The target is a NIPSNAP domain-containing protein from Rhodobacterales: MSIARITMMEYLSEKDVVASENFYQTIQKDWFGNAQAIINVRTGPTSLLSLAVYSSYADAESNLPKRKEFQEIVKDKFTVVDSFYYEGDITYFEASKAKEIKAEWKN

The starting design is an 87-residue minibinder: GSKYKKRKPTRAERALLVRLVRTVRASAQASGEVDMDDVDDALKLMVKHFKAGEFDEAEEVIEDFIAENLGGSPDAWDAFDALFDAL

Folding the sequences together gives this model.
């Protein structure tokens, strides 16, 4: 069963959001490269949502040590005011019309 | 003395924490009289204490900061009261 892992982050400042996403982009391929899809969304000036898709619970569980390491670094280097974590079975997925998704990080 | 029992904050209390952080930052920016690095340093310390359940320490840090730098801000005091009255 395919799994979605969702993390929502409330940071102290926009500077923290920018720094955290910049750090994420330097390590995501190596640390979370087994994800089938990753969608990061700026949900507010100091808020970020990350959705990651894995093909199985085993794949999602295989990077838990790296996820813990990421969170410890983020806690030490950036100020996270609050965070929320959800994980569960994907009950519907459609991307057959995703011919031109424009994703851009401008900071 | 200690006003609060050391414990993990609830989800509702953390939502009030987010509101307080954002309100203090907005009030300080609007005043134009406070170094935002000093604002963020105070907020970081308050957040660290609060998330550790050290509510007395968190209250002291941010109360002293608001009184010294934002004493005339009803919005800052309203957000402060909303959080610390809920504990």
């Amino acid at each position: 069963m395919s799994i979605a892992r969702i993390t929502m982050m409330e940071y102290l400042s926009e500077k923290d959001v920018v720094a955290s996403e910049n750090f994420y982009q330097t390590i995501q391929k190596d640390w979370f490269g087994n994800a089938q899809a990753i969608i990061n969304v700026r949900t507010g000036p100091t808020s970020l949502l990350s959705l990651a898709v894995y093909s199985s619970y085993a794949d999602a569980e295989s990077n838990l040590p790296k996820r813990k390491e990421f969170q410890e670094i983020v806690k030490d280097k950036f100020t996270v005011v609050d965070s929320f974590y959800y994980e569960g079975d994907i009950t519907y997925f459609e991307a057959s019309k995703a011919k031109e998704i424009k994703a851009e990080w401008k900071n | 003395g200690s006003k609060y029992k050391k414990r993990k904050p609830t989800r509702a209390e953390r939502a009030l924490l987010v509101r307080l952080v954002r309100t203090v930052r907005a009030s300080a920016q609007a005043s134009g009289e406070v170094d935002m690095d000093d604002v963020d340093d105070a907020l970081k310390l308050m957040v660290k204490h609060f998330k550790a359940g050290e509510f007395d320490e968190a209250e002291e840090v941010i109360e002293d900061f608001i009184a010294e730098n934002l004493g005339g801000s009803p919005d800052a005091w309203d957000a402060f009261d909303a959080l610390f009255d809920a504990l």

The site comprises target strand residues Glu10, Ser47, Val81, Asp82 and Phe84 and loop residues Leu12, Thr46, Thr79 and Val80. The binder meets this mix of acidic, polar and nonpolar groups with helices 1 and 2, and all edits are made in the binder. The structures and binding effects described here are inferred by computation, not observed in experiments.

## Mutant 1: position 51

The edit is Lys51 to Asn in helix 2, where the lysine hydrogen-bonds to the backbone of target Val80. It is expected to hurt greatly. No reliable complex is predicted, perhaps because the shorter asparagine cannot reach that backbone in this design.

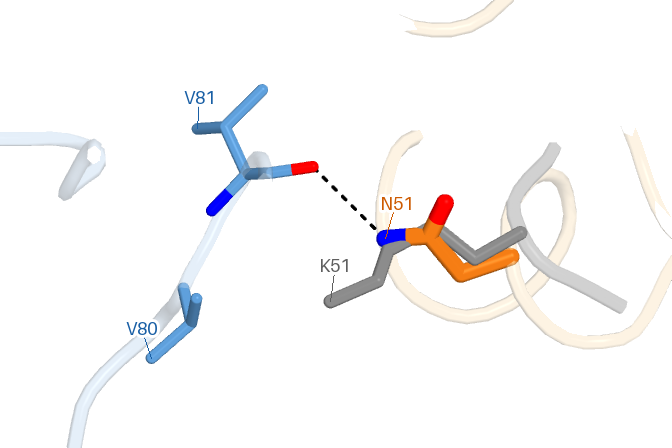
Lys51 to Asn near target Val80 and Val81, with the old side chain gray, the new one orange and target residues blue. These views use one predicted model apiece and draw its polar contacts as dashes; some don't hold up in repeat predictions, and the text doesn't count them.

## Mutant 2: positions 17, 22, 43 and 51

This mutant combines Leu17 to Asp, Arg22 to Leu, Leu43 to Ala and Lys51 to Leu. The original leucines rest on target Val81 and Leu12, and Lys51 bonds to target Val80. Binder Arg22, in helix 1, forms a salt bridge with target Glu10 and hydrogen bonds with target Thr46 and Ser47. By the score, the mutant is far inferior to the start. Its placement is uncertain, plausibly because polar and nonpolar contacts are removed together.

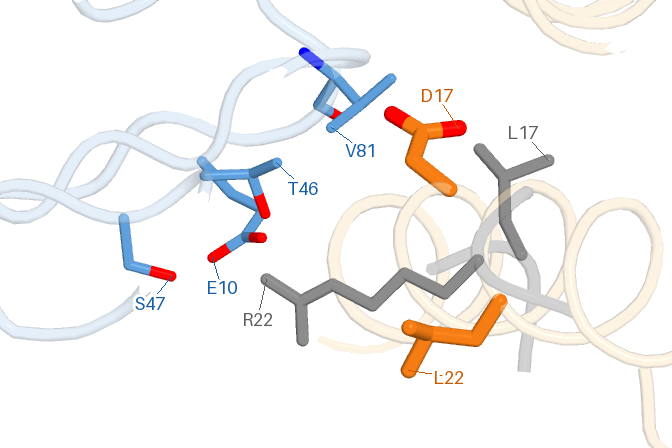
Arg22 to Leu and Leu17 to Asp, with target Glu10, Thr46, Ser47 and Val81.

## Mutant 3: position 22

Arg22 to Glu reverses the charge of the residue that engages target Glu10, Thr46 and Ser47. The edit is expected to hurt. The salt bridge and hydrogen bonds disappear, and the new carboxylate lies near target Glu10, where repulsion probably adds to the cost.

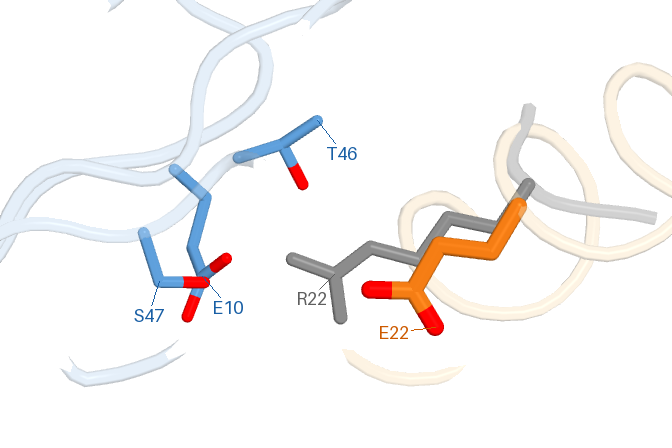
Arg22 to Glu beside target Glu10, Thr46 and Ser47.

## Mutant 4: positions 11, 17, 22 and 25

Helix 1 receives Arg11 to Met, Leu17 to Tyr, Arg22 to Tyr and Arg25 to Gln. The old residues touch target Phe84, Val81, Glu10 and Ser13, respectively. The result is far inferior by the score, with no dependable bound structure. Stripping arginines from a helix that faces acidic groups is a possible cause.

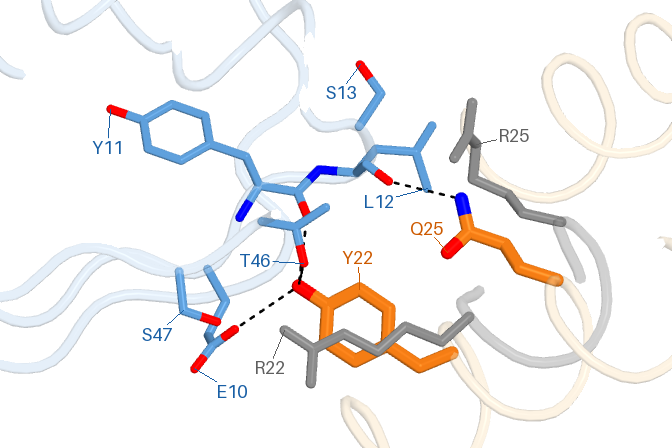
Arg22 to Tyr and Arg25 to Gln, with target Glu10, Ser13, Thr46 and Ser47.

## Mutant 5: positions 14, 18, 25 and 37

The edits are Arg14 to Lys, Val18 to Ile, Arg25 to Ser and Asp37 to Glu. Arg14 and Asp37 form salt bridges with target Asp82 and Lys15, Val18 lies against target Glu10 and Val81, and Arg25 touches target Ser13. Together the edits are expected to hurt badly. The binder cannot be placed with confidence, which suggests that even largely conservative changes can disturb the fit.

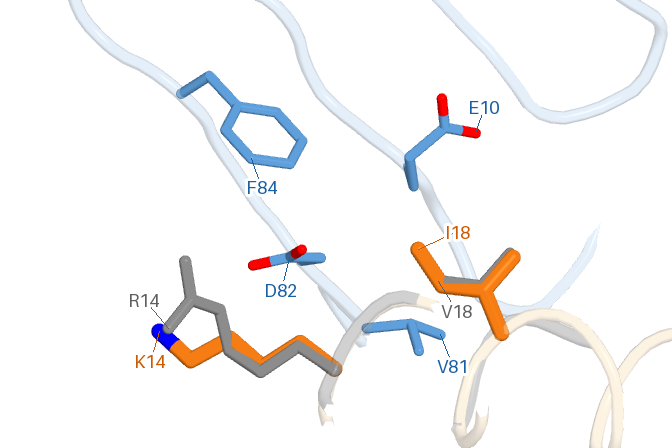
Val18 to Ile and Arg14 to Lys, overlaid on the earlier pose, with target Glu10, Val81, Asp82 and Phe84.

## Mutant 6: positions 14, 44, 47 and 51

Arg14 to Gln accompanies Lys44 to Arg, Val47 to Ala and Lys51 to Pro. The original residues contact target Asp82, Thr79, Val81 and Val80, in that order. The score marks this mutant as far inferior. Its contacts are unresolved, though proline may distort helix 2 and alanine offers less nonpolar surface.

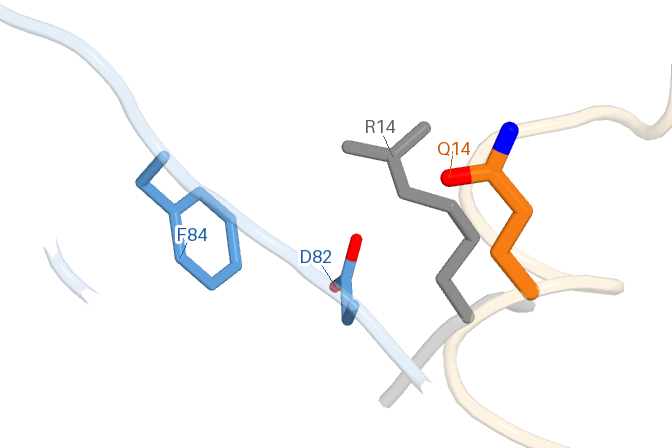
Arg14 to Gln, overlaid on the earlier pose, near target Asp82 and Phe84.

## Mutant 7: positions 22, 25 and 51

Arg22 to Gly, Arg25 to His and Lys51 to Arg alter the partners of target Glu10, Ser13 and Val80. This set is expected to hurt severely, and no clear binding mode emerges. Glycine cannot supply the arginine's polar contacts and may also loosen helix 1.

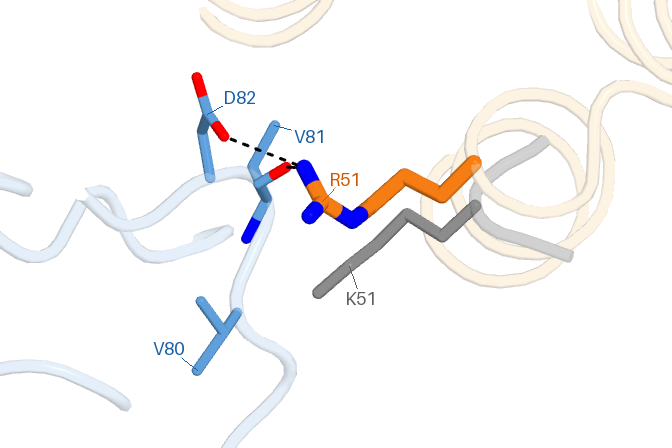
Lys51 to Arg near target Val80, Val81 and Asp82.

## Mutant 8: positions 22, 40 and 47

Arg22 to Gln, Asp40 to Glu and Val47 to Ile change residues that meet target Glu10, Leu12 and Val81, respectively. The mutant is inferior to the start by the score. Binder Glu40 keeps the contact with target Leu12 and adds a salt bridge to target Lys15, but binder Gln22 and Ile47 only graze the surface, and binder Val21 leaves target Leu12. The new bridge apparently does not repay these losses.

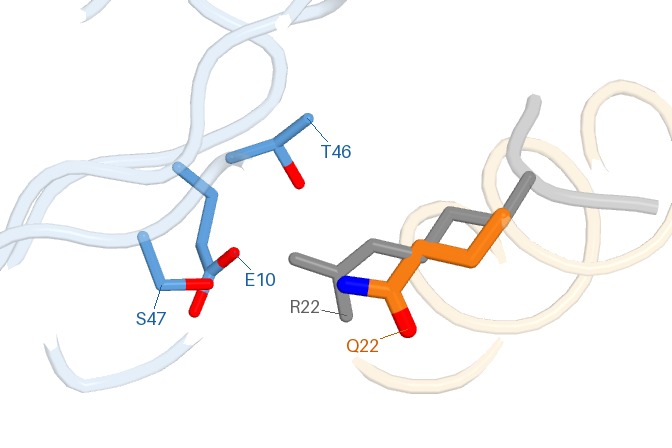
Arg22 to Gln beside target Glu10, Thr46 and Ser47.

## Mutant 9: positions 11, 25 and 44

The edits Arg11 to Lys, Arg25 to Phe and Lys44 to Arg replace residues lying against target Phe84, Ser13 and Thr79. They are expected to hurt, so the start remains the best design so far. Binder Lys11 still meets target Phe84, and binder Phe25 meets target Leu12. Binder Arg44 bonds to target Ser13, Thr79 and Asp16 but approaches the like-charged target Lys15. That repulsion, with lost contacts such as binder Arg22 to target Ser47, may outweigh the gains.

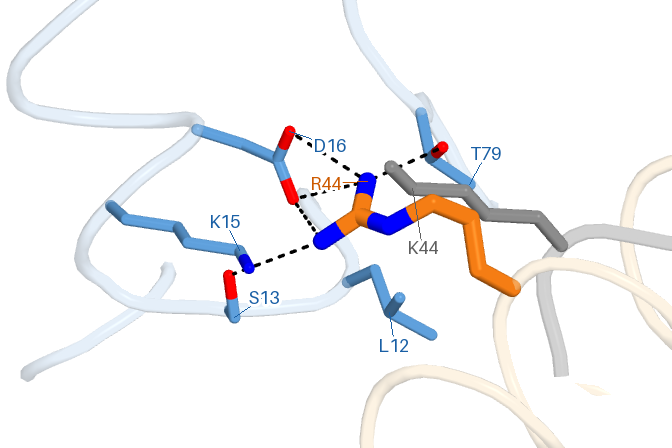
Lys44 to Arg among target Leu12, Ser13, Lys15, Asp16 and Thr79.

## Mutant 10: positions 14, 47 and 74

This mutant carries Arg14 to Tyr, Val47 to Ile and Pro74 to Glu. Arg14 pairs with target Asp82, Val47 rests on target Val81, and Pro74 in helix 4 has no lasting target contact. Superior by the score, it becomes the best design so far, and all three edits carry forward.

Binder Tyr14 lies against target Asp82 while binder Arg11 takes over the salt bridge. The larger isoleucine may cover target Val81 more fully, and the new glutamate has no stable target partner. No single edit can be credited.

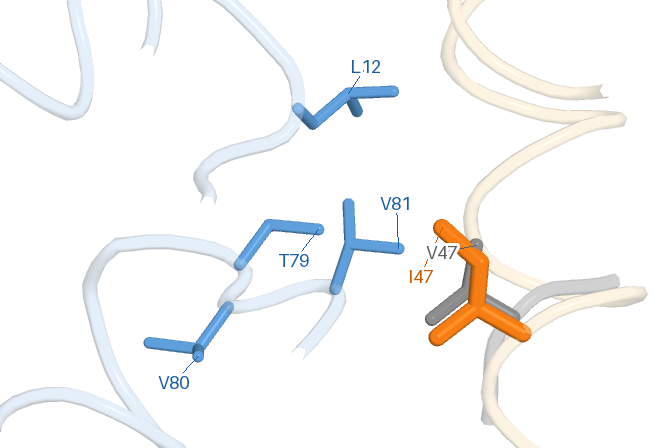
Val47 to Ile with target Leu12, Thr79, Val80 and Val81.

## Mutant 11: positions 22, 25, 44 and 51

The edits are Arg22 to Ser, Arg25 to Met, Lys44 to Ser and Lys51 to Val. These basic residues reach target Glu10, Ser13, Thr79 and Val80, among others. Replacing them is expected to hurt greatly. The prediction gives no trustworthy arrangement, possibly because so much charge and polar reach is lost.

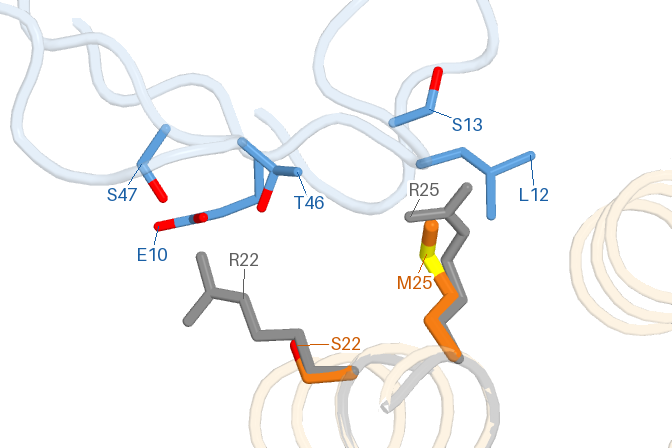
Arg22 to Ser and Arg25 to Met, overlaid on the earlier pose, with target Glu10, Leu12, Ser13 and Ser47.

## Mutant 12: positions 14, 22, 43 and 47

Tyr14 to Arg, Arg22 to Thr, Leu43 to Asn and Ile47 to Arg alter contacts with target Asp82, Glu10, Leu12 and Val81, respectively. By the score, this is far inferior to the best design so far. The complex is poorly defined, and polar side chains facing target Leu12 and Val81 may be partly responsible.

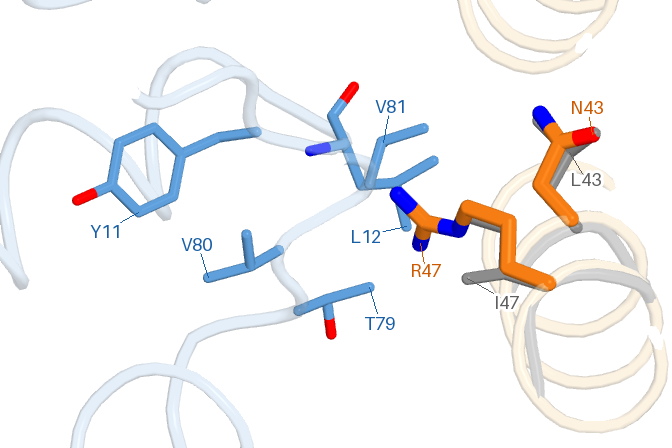
Ile47 to Arg and Leu43 to Asn, overlaid on the earlier pose, near target Leu12, Thr79 and Val81.

## Mutant 13: positions 14, 18 and 43

Here Tyr14 to Ser joins Val18 to Glu and Leu43 to Tyr. Tyr14 touches target Asp82, Val18 touches target Glu10 and Val81, and Leu43 touches target Leu12. The combination is expected to hurt badly and yields no convincing complex. The glutamate may repel target Glu10, and the new tyrosine may crowd target Leu12.

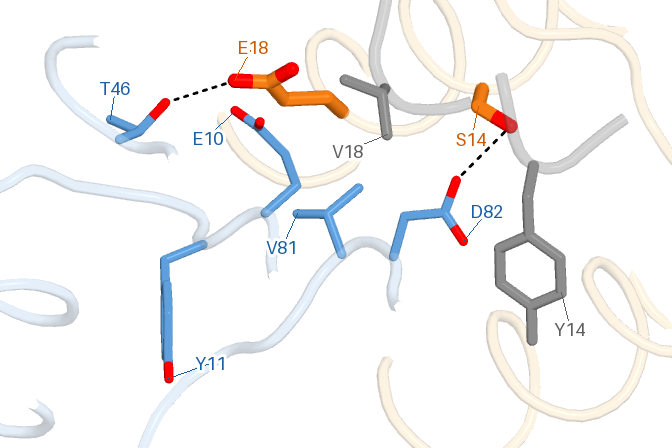
Val18 to Glu and Tyr14 to Ser, with target Glu10, Val81 and Asp82.

## Mutant 14: position 40

Asp40 to Phe replaces a helix 2 residue that sits against target Leu12. The edit is expected to help and is kept. The ring contacts target Leu12 and Ser13, while binder Arg25 shifts to hydrogen-bond with the target's Thr46 and Leu12 backbone. An aromatic ring probably suits the nonpolar leucine better than a carboxylate does.

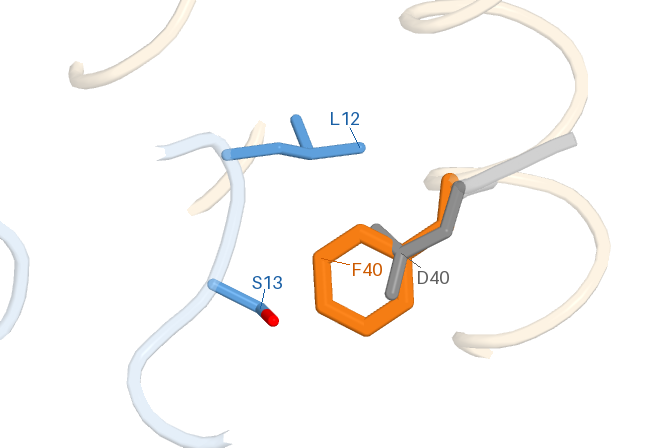
Asp40 to Phe beside target Leu12 and Ser13.

## Mutant 15: positions 11, 25 and 51

The edits are Arg11 to Ser, Arg25 to Lys and Lys51 to Arg. Arg11 engages target Asp82 and Phe84, Arg25 bonds to target Leu12 and Thr46, and Lys51 bonds to target Val80. The mutant proves far inferior by the score.

The serine loses both partners, and the new lysine keeps only the bond to the target Leu12 backbone. Binder Arg51 bonds to the backbone of target Val80 and Val81 but lies close to target Lys75. The lost salt bridge and this pairing of like charges are plausible causes.

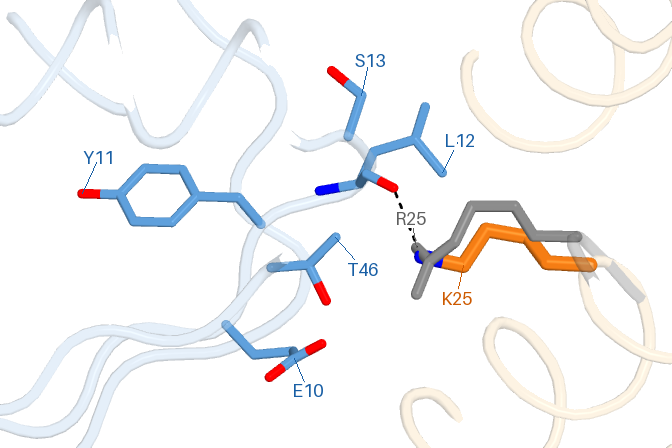
Arg25 to Lys with target Glu10, Tyr11, Leu12, Ser13 and Thr46.

## Mutant 16: positions 14, 25, 51 and 66

This mutant combines Tyr14 to Ser, Arg25 to Lys, Lys51 to Asn and Ile66 to Leu. Tyr14 meets target Asp82, Arg25 meets target Leu12 and Thr46, and Lys51 meets target Val80, while Ile66 in helix 3 has no regular target contact. The result is superior by the score, and all four edits enter the best design so far.

Binder Asn51 hydrogen-bonds to the backbone of target Val81, and binder Lys25 to that of target Leu12. The serine hardly reaches target Asp82, binder Ile47 gains target Thr79, and binder Phe40 loses target Ser13. These contacts do not clearly explain the gain. Because Lys51 to Asn alone is far inferior in the starting design, its effect seems to depend on the other residues present.

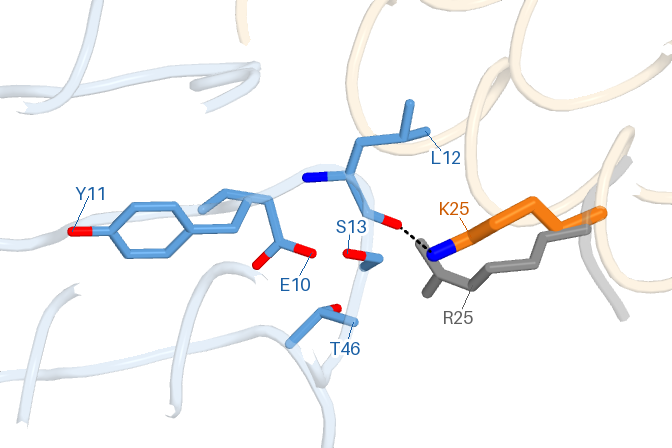
Arg25 to Lys near target Glu10, Tyr11, Leu12, Ser13 and Thr46.

## Mutant 17: positions 14, 17 and 22

Ser14 to Asp, Leu17 to Ala and Arg22 to Tyr all fall in helix 1. Ser14 skims target Asp82, Leu17 rests on target Val81, and Arg22 bonds to target Glu10 and Ser47. The edits are expected to hurt severely and are not kept. The binder's position is unresolved, perhaps because a salt bridge is lost while an acid is placed near target Asp82.

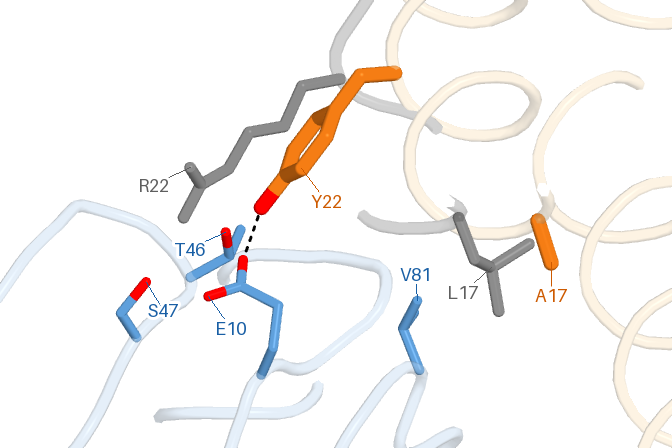
Arg22 to Tyr and Leu17 to Ala, with target Glu10, Thr46, Ser47 and Val81.

## The resulting design

Mutant 16, which builds on mutants 10 and 14, is the best overall: GSKYKKRKPTRAESALLVRLVRTVKASAQASGEVDMDDVFDALKLMIKHFNAGEFDEAEEVIEDFLAENLGGSEDAWDAFDALFDAL

It is far superior to the start by the score, and its interface is predicted with confidence. Its net edits are Arg14 to Ser, Arg25 to Lys, Asp40 to Phe, Val47 to Ile, Lys51 to Asn, Ile66 to Leu and Pro74 to Glu.

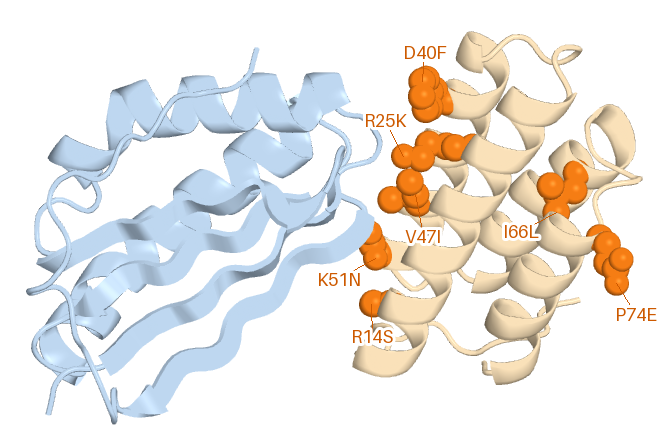
The final complex, with the target pale blue, the binder pale orange and side chains that differ from the start as orange spheres.

## What the target wants

The predictions favor nonpolar cover for target Val81, from binder Leu17, Val18, Val21 and Ile47, and for target Leu12, from binder Phe40 and Leu43, with binder Lys44 alongside. Phenylalanine at position 40 is the only gain isolated by a single edit.

They also favor arginines facing the target's acids: binder Arg22 at target Glu10 and Ser47, and binder Arg11 at target Asp82 and Phe84. Every mutant that replaces Arg22 is inferior, although only glutamate is tested alone. Binder positions 25 and 51 appear to suit hydrogen-bond donors that reach the target backbone, with the best choice depending on context.

The predictions argue against an acid facing target Glu10. Less certainly, since the evidence comes from combined edits, they disfavor polar or very small replacements for the nonpolar contacts, and arginine at binder positions 44 and 51, close to target Lys15 and Lys75.